The starting design was an 81-residue minibinder modelled against a bacterial pirin N-terminal domain-containing protein. It sat with two helices against the target, the second supplying most of the contacts.

Target sequence: MLMFHHRDRRGAFDHGWLKTYHSFSFGEFYDPNRMRFRTLRVMNEDYVLPGQGFGMHPHRDMEILTYVISGSIEHRDSLGSRGVISAGEWQRMTAGSGILHSEYNPSSEEQLHLYQIWLLPNQKGLPPSYEQRVFAPLEQTGWRWIASIDGRNDSLKIHQDSSLLRGRIDAGQTLHHPLAAGRGAWVQAVAGDLVVNGQRLLPGDGLAVEDESQLELVATVDSEVLAFDLA

Starting design: DIKKILEEVLKKLIKSLIKMLKAFIEYLKDILNDKDLDEEEKEEEIEEFLEEFKEDFFISLDRHLKELKNIEEDEEEEDSR

Here is the predicted structure of the unmutated complex.
Amino acid sequence: MLMFHHRDRRGAFDHGWLKTYHSFSFGEFYDPNRMRFRTLRVMNEDYVLPGQGFGMHPHRDMEILTYVISGSIEHRDSLGSRGVISAGEWQRMTAGSGILHSEYNPSSEEQLHLYQIWLLPNQKGLPPSYEQRVFAPLEQTGWRWIASIDGRNDSLKIHQDSSLLRGRIDAGQTLHHPLAAGRGAWVQAVAGDLVVNGQRLLPGDGLAVEDESQLELVATVDSEVLAFDLA
Amino acid sequence: DIKKILEEVLKKLIKSLIKMLKAFIEYLKDILNDKDLDEEEKEEEIEEFLEEFKEDFFISLDRHLKELKNIEEDEEEEDSR
């Protein structure tokens, strides 16, 4: 069963310094039919002007991943962690028992484009932590493991039975991901033009997948996706 | 007119906050009326939703206040020319 989430049906807000799109209910966007998909609670696509960002704010009991599409973002937190990630790079923050952090675009000239992702943790009160990672580039059609419960394939460790994979699919090629019985998937189109299990996706589109034995991704042009394999 | 622009952003903020409070109240009513939840489950759902609402409320407030600040700063730069 496929549920298509058209990019134009996201909660869209323009504050000048921030343009943001919410796939699920978040902030002032509320849709009781789109609170989450399984453990995936937030899928936000943000554009942040140079020098702008989010001041110190709290999180608790959440697994938070940030993916920079273009530009750079600087993270600072109450644990004393500081980090800058740039295009193609990832960070994971486990909020656990509580953390304060800020996130801003450190460039004076370049706009920041990113995805921010929240996954519900499998237990409350975990020790807060922060990690960032630069993954080896995909040189051909295939998957890069980004996050998993056990850190397999050199992925970031998250505290939920979920896996996040970054997919590259070259034009005219097909990529597959098997889904075990009872698992669901969310596919987020980041770039290109592709068909997932018969549903066309363009950048910003999402697809919720249930009761399927696999993901089949067929690219019309060079494409990039984020695939979530969810309990 | 700068004053008119600031008034529109403030109206947008007020509308947003009111909409959030209405949605919050409706969700609380749904939890309280859920026949499949016992009292302990209802209390747990309410507590979790309150934490999410506080985050959403703060996020919305911060975004709009920062928008107002940016307009105010642009006006000051224009006046100093």
């Amino acid at each position: 069963m496929l549920m298509f989430h058209h990019r134009d049906r996201r909660g869209a807000f323009d504050h000048g310094w921030l343009k943001t799109y919410h796939s699920f209910s978040f902030g002032e966007f509320y849709d009781p039919n789109r609170m989450r998909f399984r453990t995936l609670r937030v899928m936000n696509e943000d554009y942040v002007l140079p020098g702008q960002g989010f001041g110190m704010h709290p999180h608790r009991d959440m697994e938070i991943l940030t993916y920079v599409i273009s530009g750079s973002i600087e993270h600072r937190d109450s644990l004393g962690s500081r980090g800058v990630i740039s295009a193609g790079e990832w960070q994971r923050m486990t909020a656990g028992s509580g953390i304060l952090h800020s996130e801003y675009n450190p460039s004076s000239e370049e706009q920041l484009h990113l995805y921010q992702i929240w996954l519900l943790p499998n237990q409350k009160g975990l020790p807060p932590s922060y990690e960032q990672r630069v993954f080896a580039p995909l040189e051909q059609t295939g998957w890069r493991w980004i996050a998993s419960i056990d850190g397999r394939n050199d992925s970031l460790k998250i505290h939920q039975d979920s896996s996040l994979l970054r997919g590259r699919i070259d034009a005219g090629q097909t990529l597959h991901h098997p889904l075990a019985a009872g698992r669901g998937a969310w596919v987020q189109a980041v770039a290109g033009d592709l068909v997932v299990n018969g549903q066309r996706l363009l950048p910003g589109d999402g697809l919720a997948v249930e009761d399927e034995s696999q993901l089949e991704l067929v690219a019309t042009v060079d494409s990039e996706v984020l695939a979530f394999d969810l309990a | 007119d700068i004053k008119k622009i600031l008034e529109e952003v403030l109206k947008k903020l007020i509308k947003s906050l009111i909409k959030m409070l209405k949605a919050f109240i409706e969700y609380l009513k749904d939890i309280l009326n859920d026949k499949d939840l016992d009292e302990e489950e209802k209390e747990e759902e309410i507590e979790e939703f309150l934490e999410e609402f506080k985050e959403d409320f703060f996020i919305s407030l911060d975004r709009h206040l920062k928008e107002l600040k940016n307009i105010e700063e642009d006006e000051e730069e224009e006046d100093s020319r």

On the binder's first helix, S16, M20 and A23 lay against a target loop containing G27, E28 and Y30. The second helix ran from salt bridges with target K124 and R41, past target F26, to the loop carrying target H15 and W17. All structures and outcomes here were computed, with a prediction rather than an experiment deciding each comparison.

The first mutant changed E to V at position 48 and E to F at position 67, both on the second helix. Binder E48 had formed the salt bridge with target K124, and E67 had hydrogen-bonded to target H15. The result was a large predicted loss, with no reliable pose. Neither hydrophobic replacement could make those polar bonds, which may explain it. The starting sequence remained the working design, the best so far and the basis for further edits.

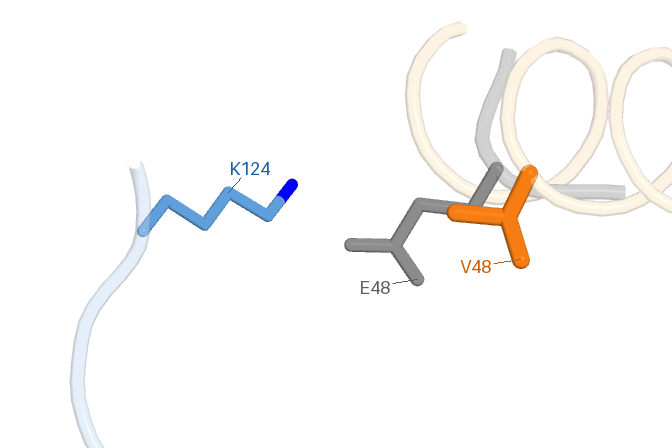
E to V at position 48 near target K124, overlaid on the earlier pose, with the old side chain gray, the new one orange and target residues blue. Each close-up shows one of several predicted models, with close polar atoms joined by dashes; the description keeps to bonds found in a majority of the models.

Next came E to Q at position 55 and S to Y at position 60. Binder E55 had grazed target P58, H59, R60 and W118, while S60 had just reached target E28. This mutant was predicted to bind worse and could not be placed with confidence. The tyrosine may have been too bulky, though such faint original contacts explain little.

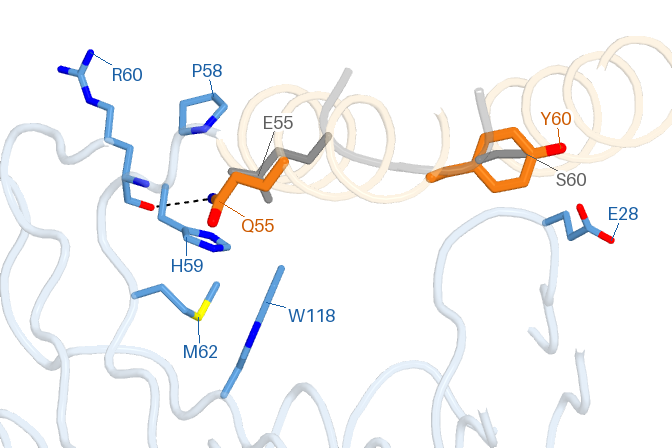
E to Q at position 55 and S to Y at position 60, with target E28, H59, R60 and W118.

Another mutant combined E to D at position 52 with D to N at position 56. Binder E52 had paired with target R41; D56 had rested on target F26 and G27, hydrogen-bonding to the G27 backbone. Predicted binding was about the same, and neither edit was kept. N56 preserved the backbone bond, while the shorter D52 only brushed target M35 and R41. Apparently neither the full salt bridge nor the charge at 56 was essential.

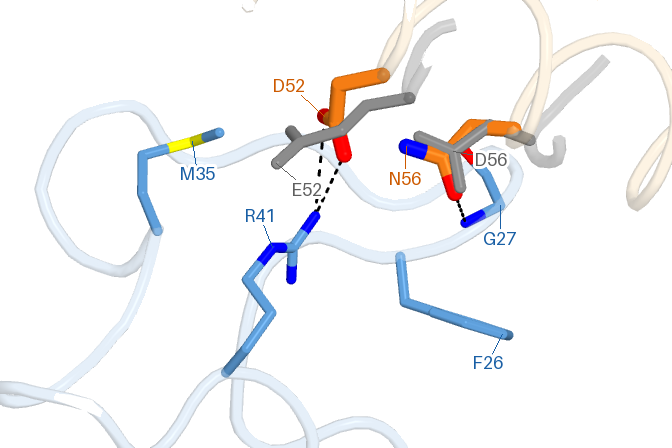
E to D at position 52 and D to N at position 56, with target F26, G27, M35 and R41.

The same contacts with target R41 and G27 were then tested by E to K at position 52 and D to S at position 56. The calculation disfavored this pair and gave no dependable pose. Lysine could have been repelled by the arginine, and serine may have been too short to reach the loop.

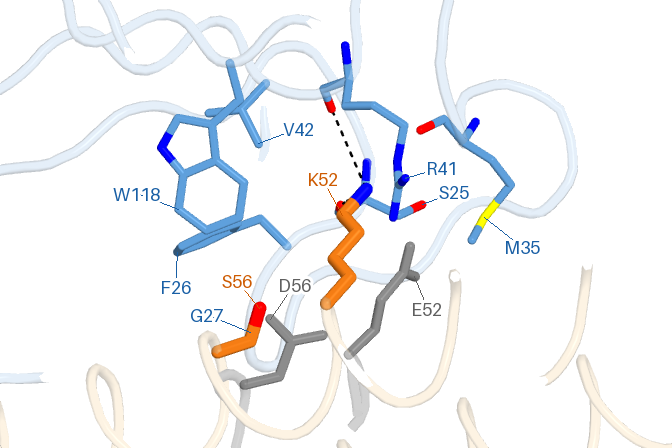
E to K at position 52 and D to S at position 56, with target F26, G27 and R41.

The following mutant changed D to M at position 30 and E to F at position 55. Binder D30, on the first helix, had no lasting target contact, and E55 only skimmed the region around target H59 and W118. This was a predicted gain, and both edits entered the working design. M30 still made no consistent contact, but F55 packed against target F26, H57, H59 and W118. Placing a nonpolar ring among these aromatic side chains was the likely benefit, although the edits were not tested separately.

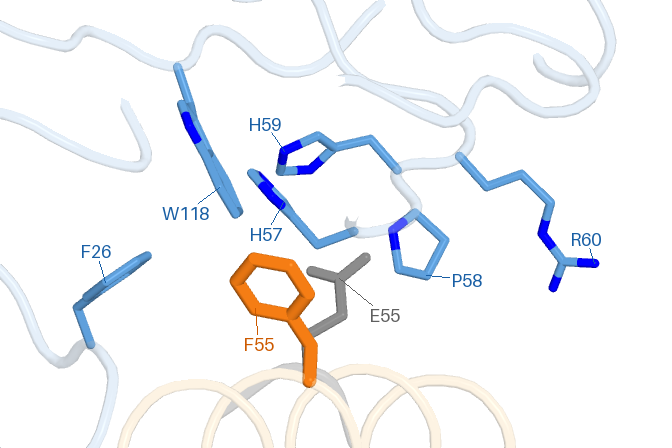
E to F at position 55, with target F26, H57, H59 and W118.

M to T at position 20 was then paired with R to S at position 63. Binder M20 had covered target G27 and E28. Binder R63 had lain against target H15, W17 and L18, hydrogen-bonding to target H22 and, through a backbone bond, to W17. The mutant was predicted to bind far worse, and its placement was uncertain. Shortening both side chains probably removed packing from both helices at once.

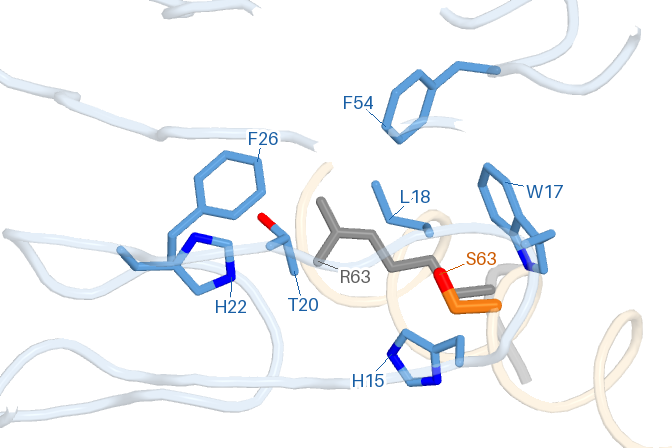
R to S at position 63, with target H15, W17, L18 and H22.

The next edits were R to Y at position 63 and E to Q at position 67, whose original residues both touched target H15. A large predicted loss followed, again without a trustworthy pose. A rigid tyrosine may have been unable to copy arginine's reach toward target H22, and removing the charge at 67 could also have mattered.

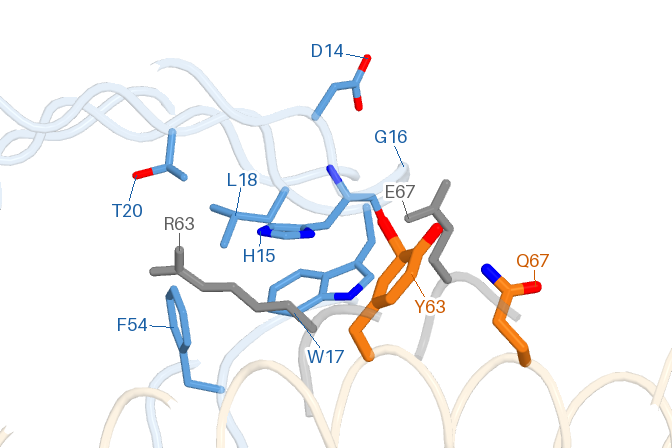
R to Y at position 63 and E to Q at position 67, with target H15, W17 and L18.

D to N at position 56, beside target G27, returned together with K to Y at position 66. Binder K66 had lain along target W17 and hydrogen-bonded to the backbone of target G53. The calculation strongly disfavored the combination. The pose shifted: Y66 touched target W17 and Q52, both edited positions lost their backbone bonds, and binder R63 lost its hydrogen bonds to target W17 and H22. Since N56 had been tolerated earlier, the tyrosine was the likelier cause.

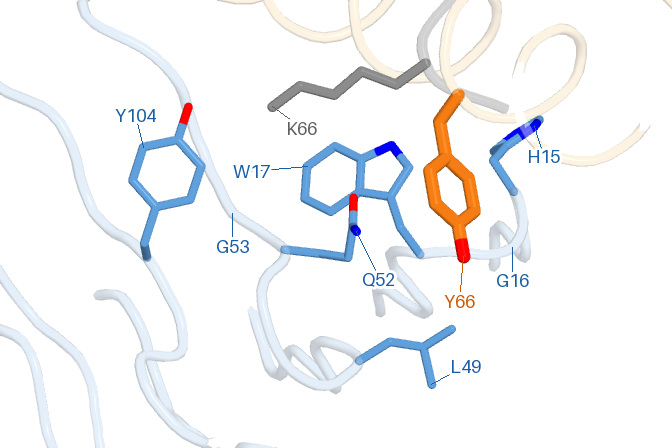
K to Y at position 66, with target W17, Q52 and G53.

Another mutant carried E to D at position 51 and E to P at position 67. Binder E51 had scarcely reached target R60, whereas E67 bonded to target H15. It was predicted to bind worse. Neither new residue held a target contact, although binder H64 gained a hydrogen bond to target E28. Proline removed the bond to H15 and may also have distorted the helix.

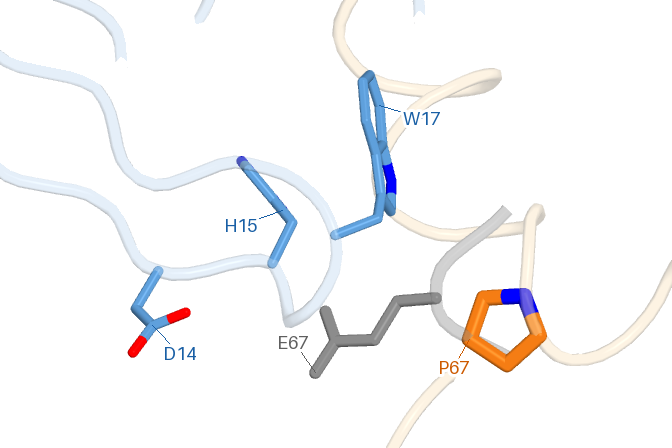
E to P at position 67, with target D14, H15 and W17.

E to K at position 52 and R to K at position 63 altered the partners of target R41 and H22, respectively. The predicted loss was large. K52 made new contacts around target F26, R41 and W118, but binder E48 switched its salt bridge from target K124 to R41. K63 still touched target H15 and W17, without arginine's hydrogen bonds. Positive charge alone seemed insufficient at 63, and the added contacts at 52 did not rescue the mutant.

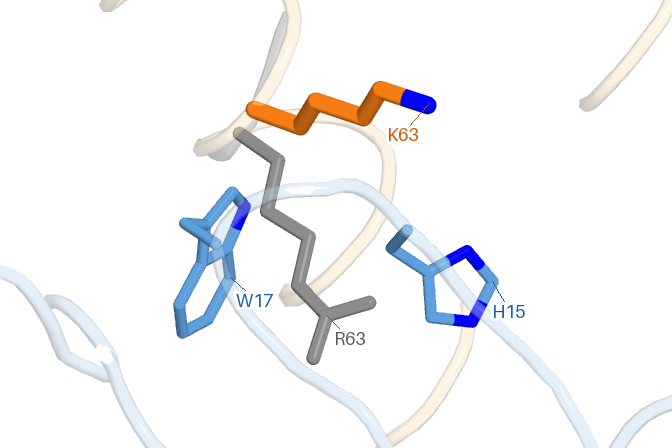
R to K at position 63 beside target H15 and W17, with the old binder overlaid on the new pose.

E to A at position 52 was next combined with S to H at position 60, replacing the partner of target R41 and a serine at the edge of target E28. Predicted binding was much worse, and no pose was convincing. Losing the acid near R41, crowding the loop with a ring, or both could have been responsible.

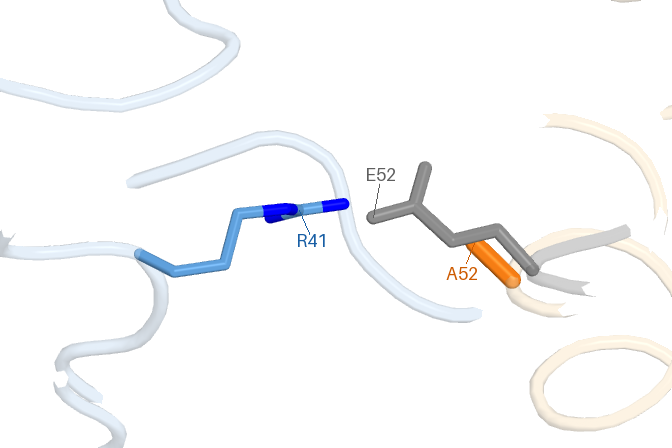
E to A at position 52 near target R41, overlaid on the earlier pose.

The next mutant changed E to Q at position 51, marginally in touch with target R60, and F to H at position 55, within the target's aromatic cluster. The calculation disfavored it. Q51 had no stable contact, and binder H55 retained target F26, H59 and W118 but lost H57. The smaller, more polar ring probably filled this site less well.

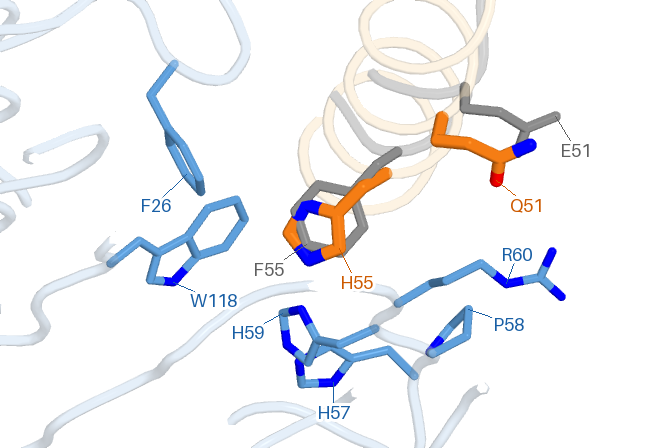
F to H at position 55 and E to Q at position 51, with target F26, H57, H59, R60 and W118.

D to E at position 56 came with N to D at position 70. Binder D56 bonded to the target G27 backbone, and N70 lightly touched target W17 and Q52. This mutant was predicted to bind far worse. E56 kept the bond, D70 lost contact, and binder R63 no longer bonded to target H22. The longer side chain may have nudged the helix, but the contacts did not clearly account for so large a loss.

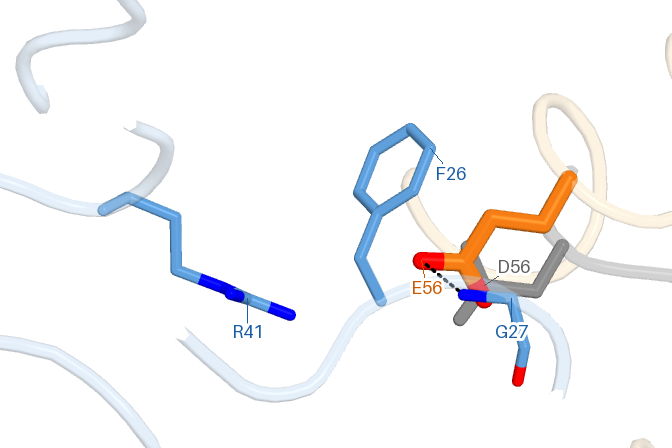
D to E at position 56, with target F26, G27 and R41.

Y to G at position 27 accompanied K to F at position 66. Binder Y27, on the first helix, had grazed target Y30, while K66 bridged target W17 and G53. A large predicted loss resulted, with no well-defined pose. Phenylalanine could not donate lysine's hydrogen bond, and glycine may have destabilized the helix.

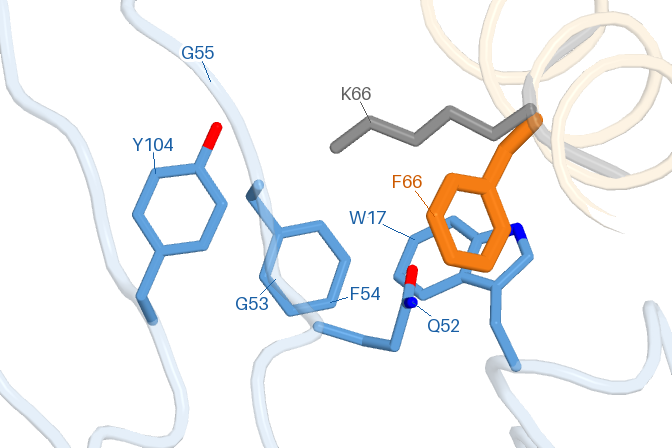
K to F at position 66 near target W17 and G53, overlaid on the earlier pose.

Another pair was E to F at position 52, the partner of target R41, and F to L at position 58, which had slight contact with target H57. The mutant was predicted to bind worse. F52 packed against target M62, L58 made no regular contact, and binder E48 lost its bridge to target K124. The new packing apparently did not make up for the lost charge pairs.

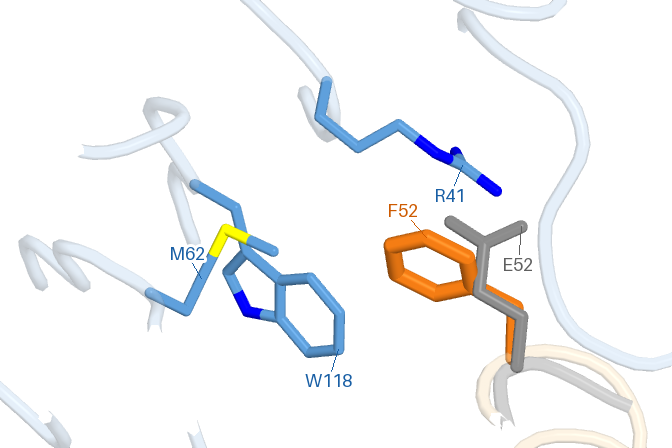
E to F at position 52, with target R41, M62 and W118.

H to N at position 64 was tried with N to T at position 70. Binder H64 had rested against target H15, and N70 had skimmed target W17 and Q52. The calculation strongly disfavored these edits. T70 touched the same neighbors just as lightly, while N64 exchanged the H15 packing for a hydrogen bond to target E28. This suggested that a ring against H15 was worth more than that bond.

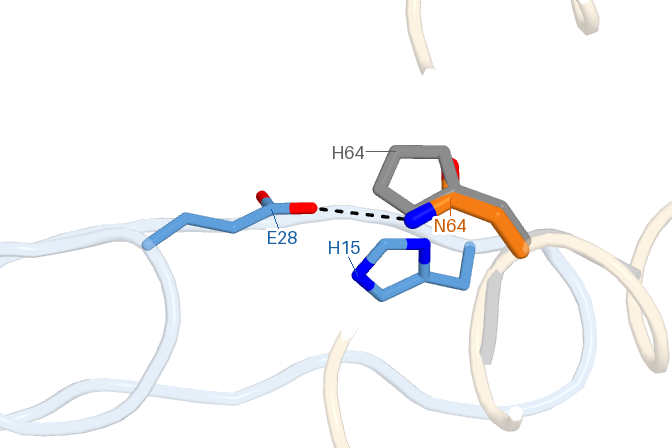
H to N at position 64, with target H15 and E28.

D to N at position 56 was then joined by H to Y at position 64, where the old residues touched target G27 and H15, respectively. This mutant was predicted to bind better and became the working design. N56 kept the backbone bond. Y64 packed against target H15 and E28 and hydrogen-bonded to E28, while binder S60 gained a bond to the E28 backbone. Tyrosine plausibly helped by offering both a ring and a hydroxyl, though removing an acid near E28 through N56 may have contributed.

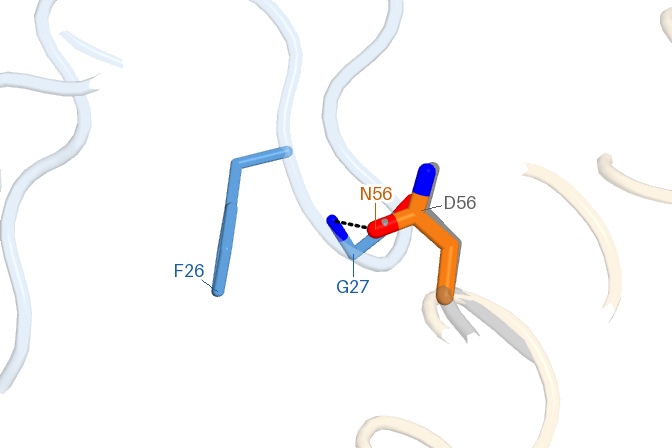
D to N at position 56, with target F26 and G27.

R to E at position 63 and Y to F at position 64 changed the residues bonded to target H22 and E28. The outcome was a predicted loss. The pose moved, leaving E63 packed and hydrogen-bonded only to target H15, and F64 without a persistent contact. The binder's bonds to target G27 and K124 also disappeared. Losing the arginine and the tyrosine hydroxyl probably loosened the helix's hold on both loops.

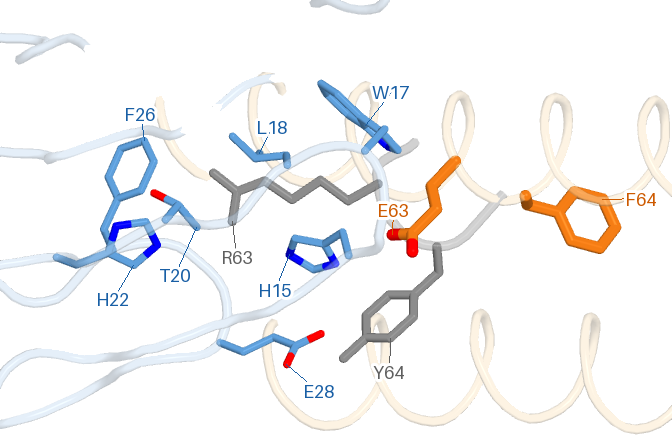
R to E at position 63 and Y to F at position 64, with target H15, W17, H22 and E28.

The best design overall therefore carried four edits: D to M at position 30, E to F at position 55, D to N at position 56 and H to Y at position 64. It was predicted to bind far better than the start, with a confidently modelled interface.

Final design: DIKKILEEVLKKLIKSLIKMLKAFIEYLKMILNDKDLDEEEKEEEIEEFLEEFKFNFFISLDRYLKELKNIEEDEEEEDSR

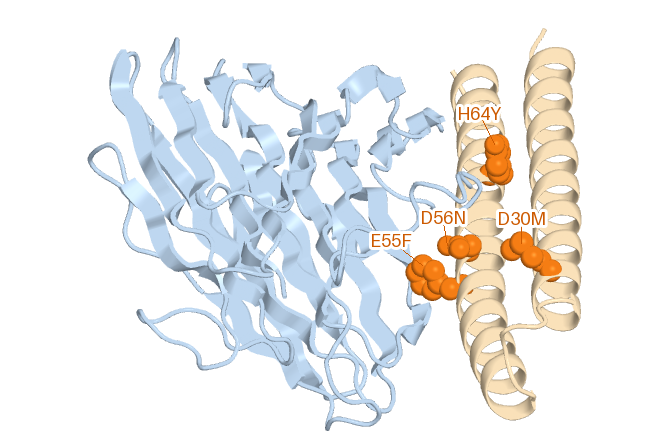
The final complex, with the target pale blue, the binder pale orange and side chains that differ from the start shown as orange spheres.

For this target, the predictions favored a second helix combining aromatic packing with well-placed hydrogen bonds. They preferred phenylalanine at binder position 55, against target F26, H57, H59 and W118, and tyrosine at 64, spanning target H15 and E28. Binder R63, K66 and E67 held the loop around target H15 and W17, and every mutant replacing one of them was disfavored. Position 56 suited aspartate or asparagine, bonded to the target G27 backbone, and acids at 48 and 52 complemented target K124 and R41. Binder S16, M20, A23 and I59 completed the cover over the target loop from F26 to Y30.

Because edits came in pairs, the warnings are less certain for any single position. The predictions went against mutants with rings at binder positions 60 or 66, a nonacidic residue at 52, or proline or glycine within the helices. They favored added bulk where it met the target's aromatic residues while leaving the surrounding hydrogen bonds intact.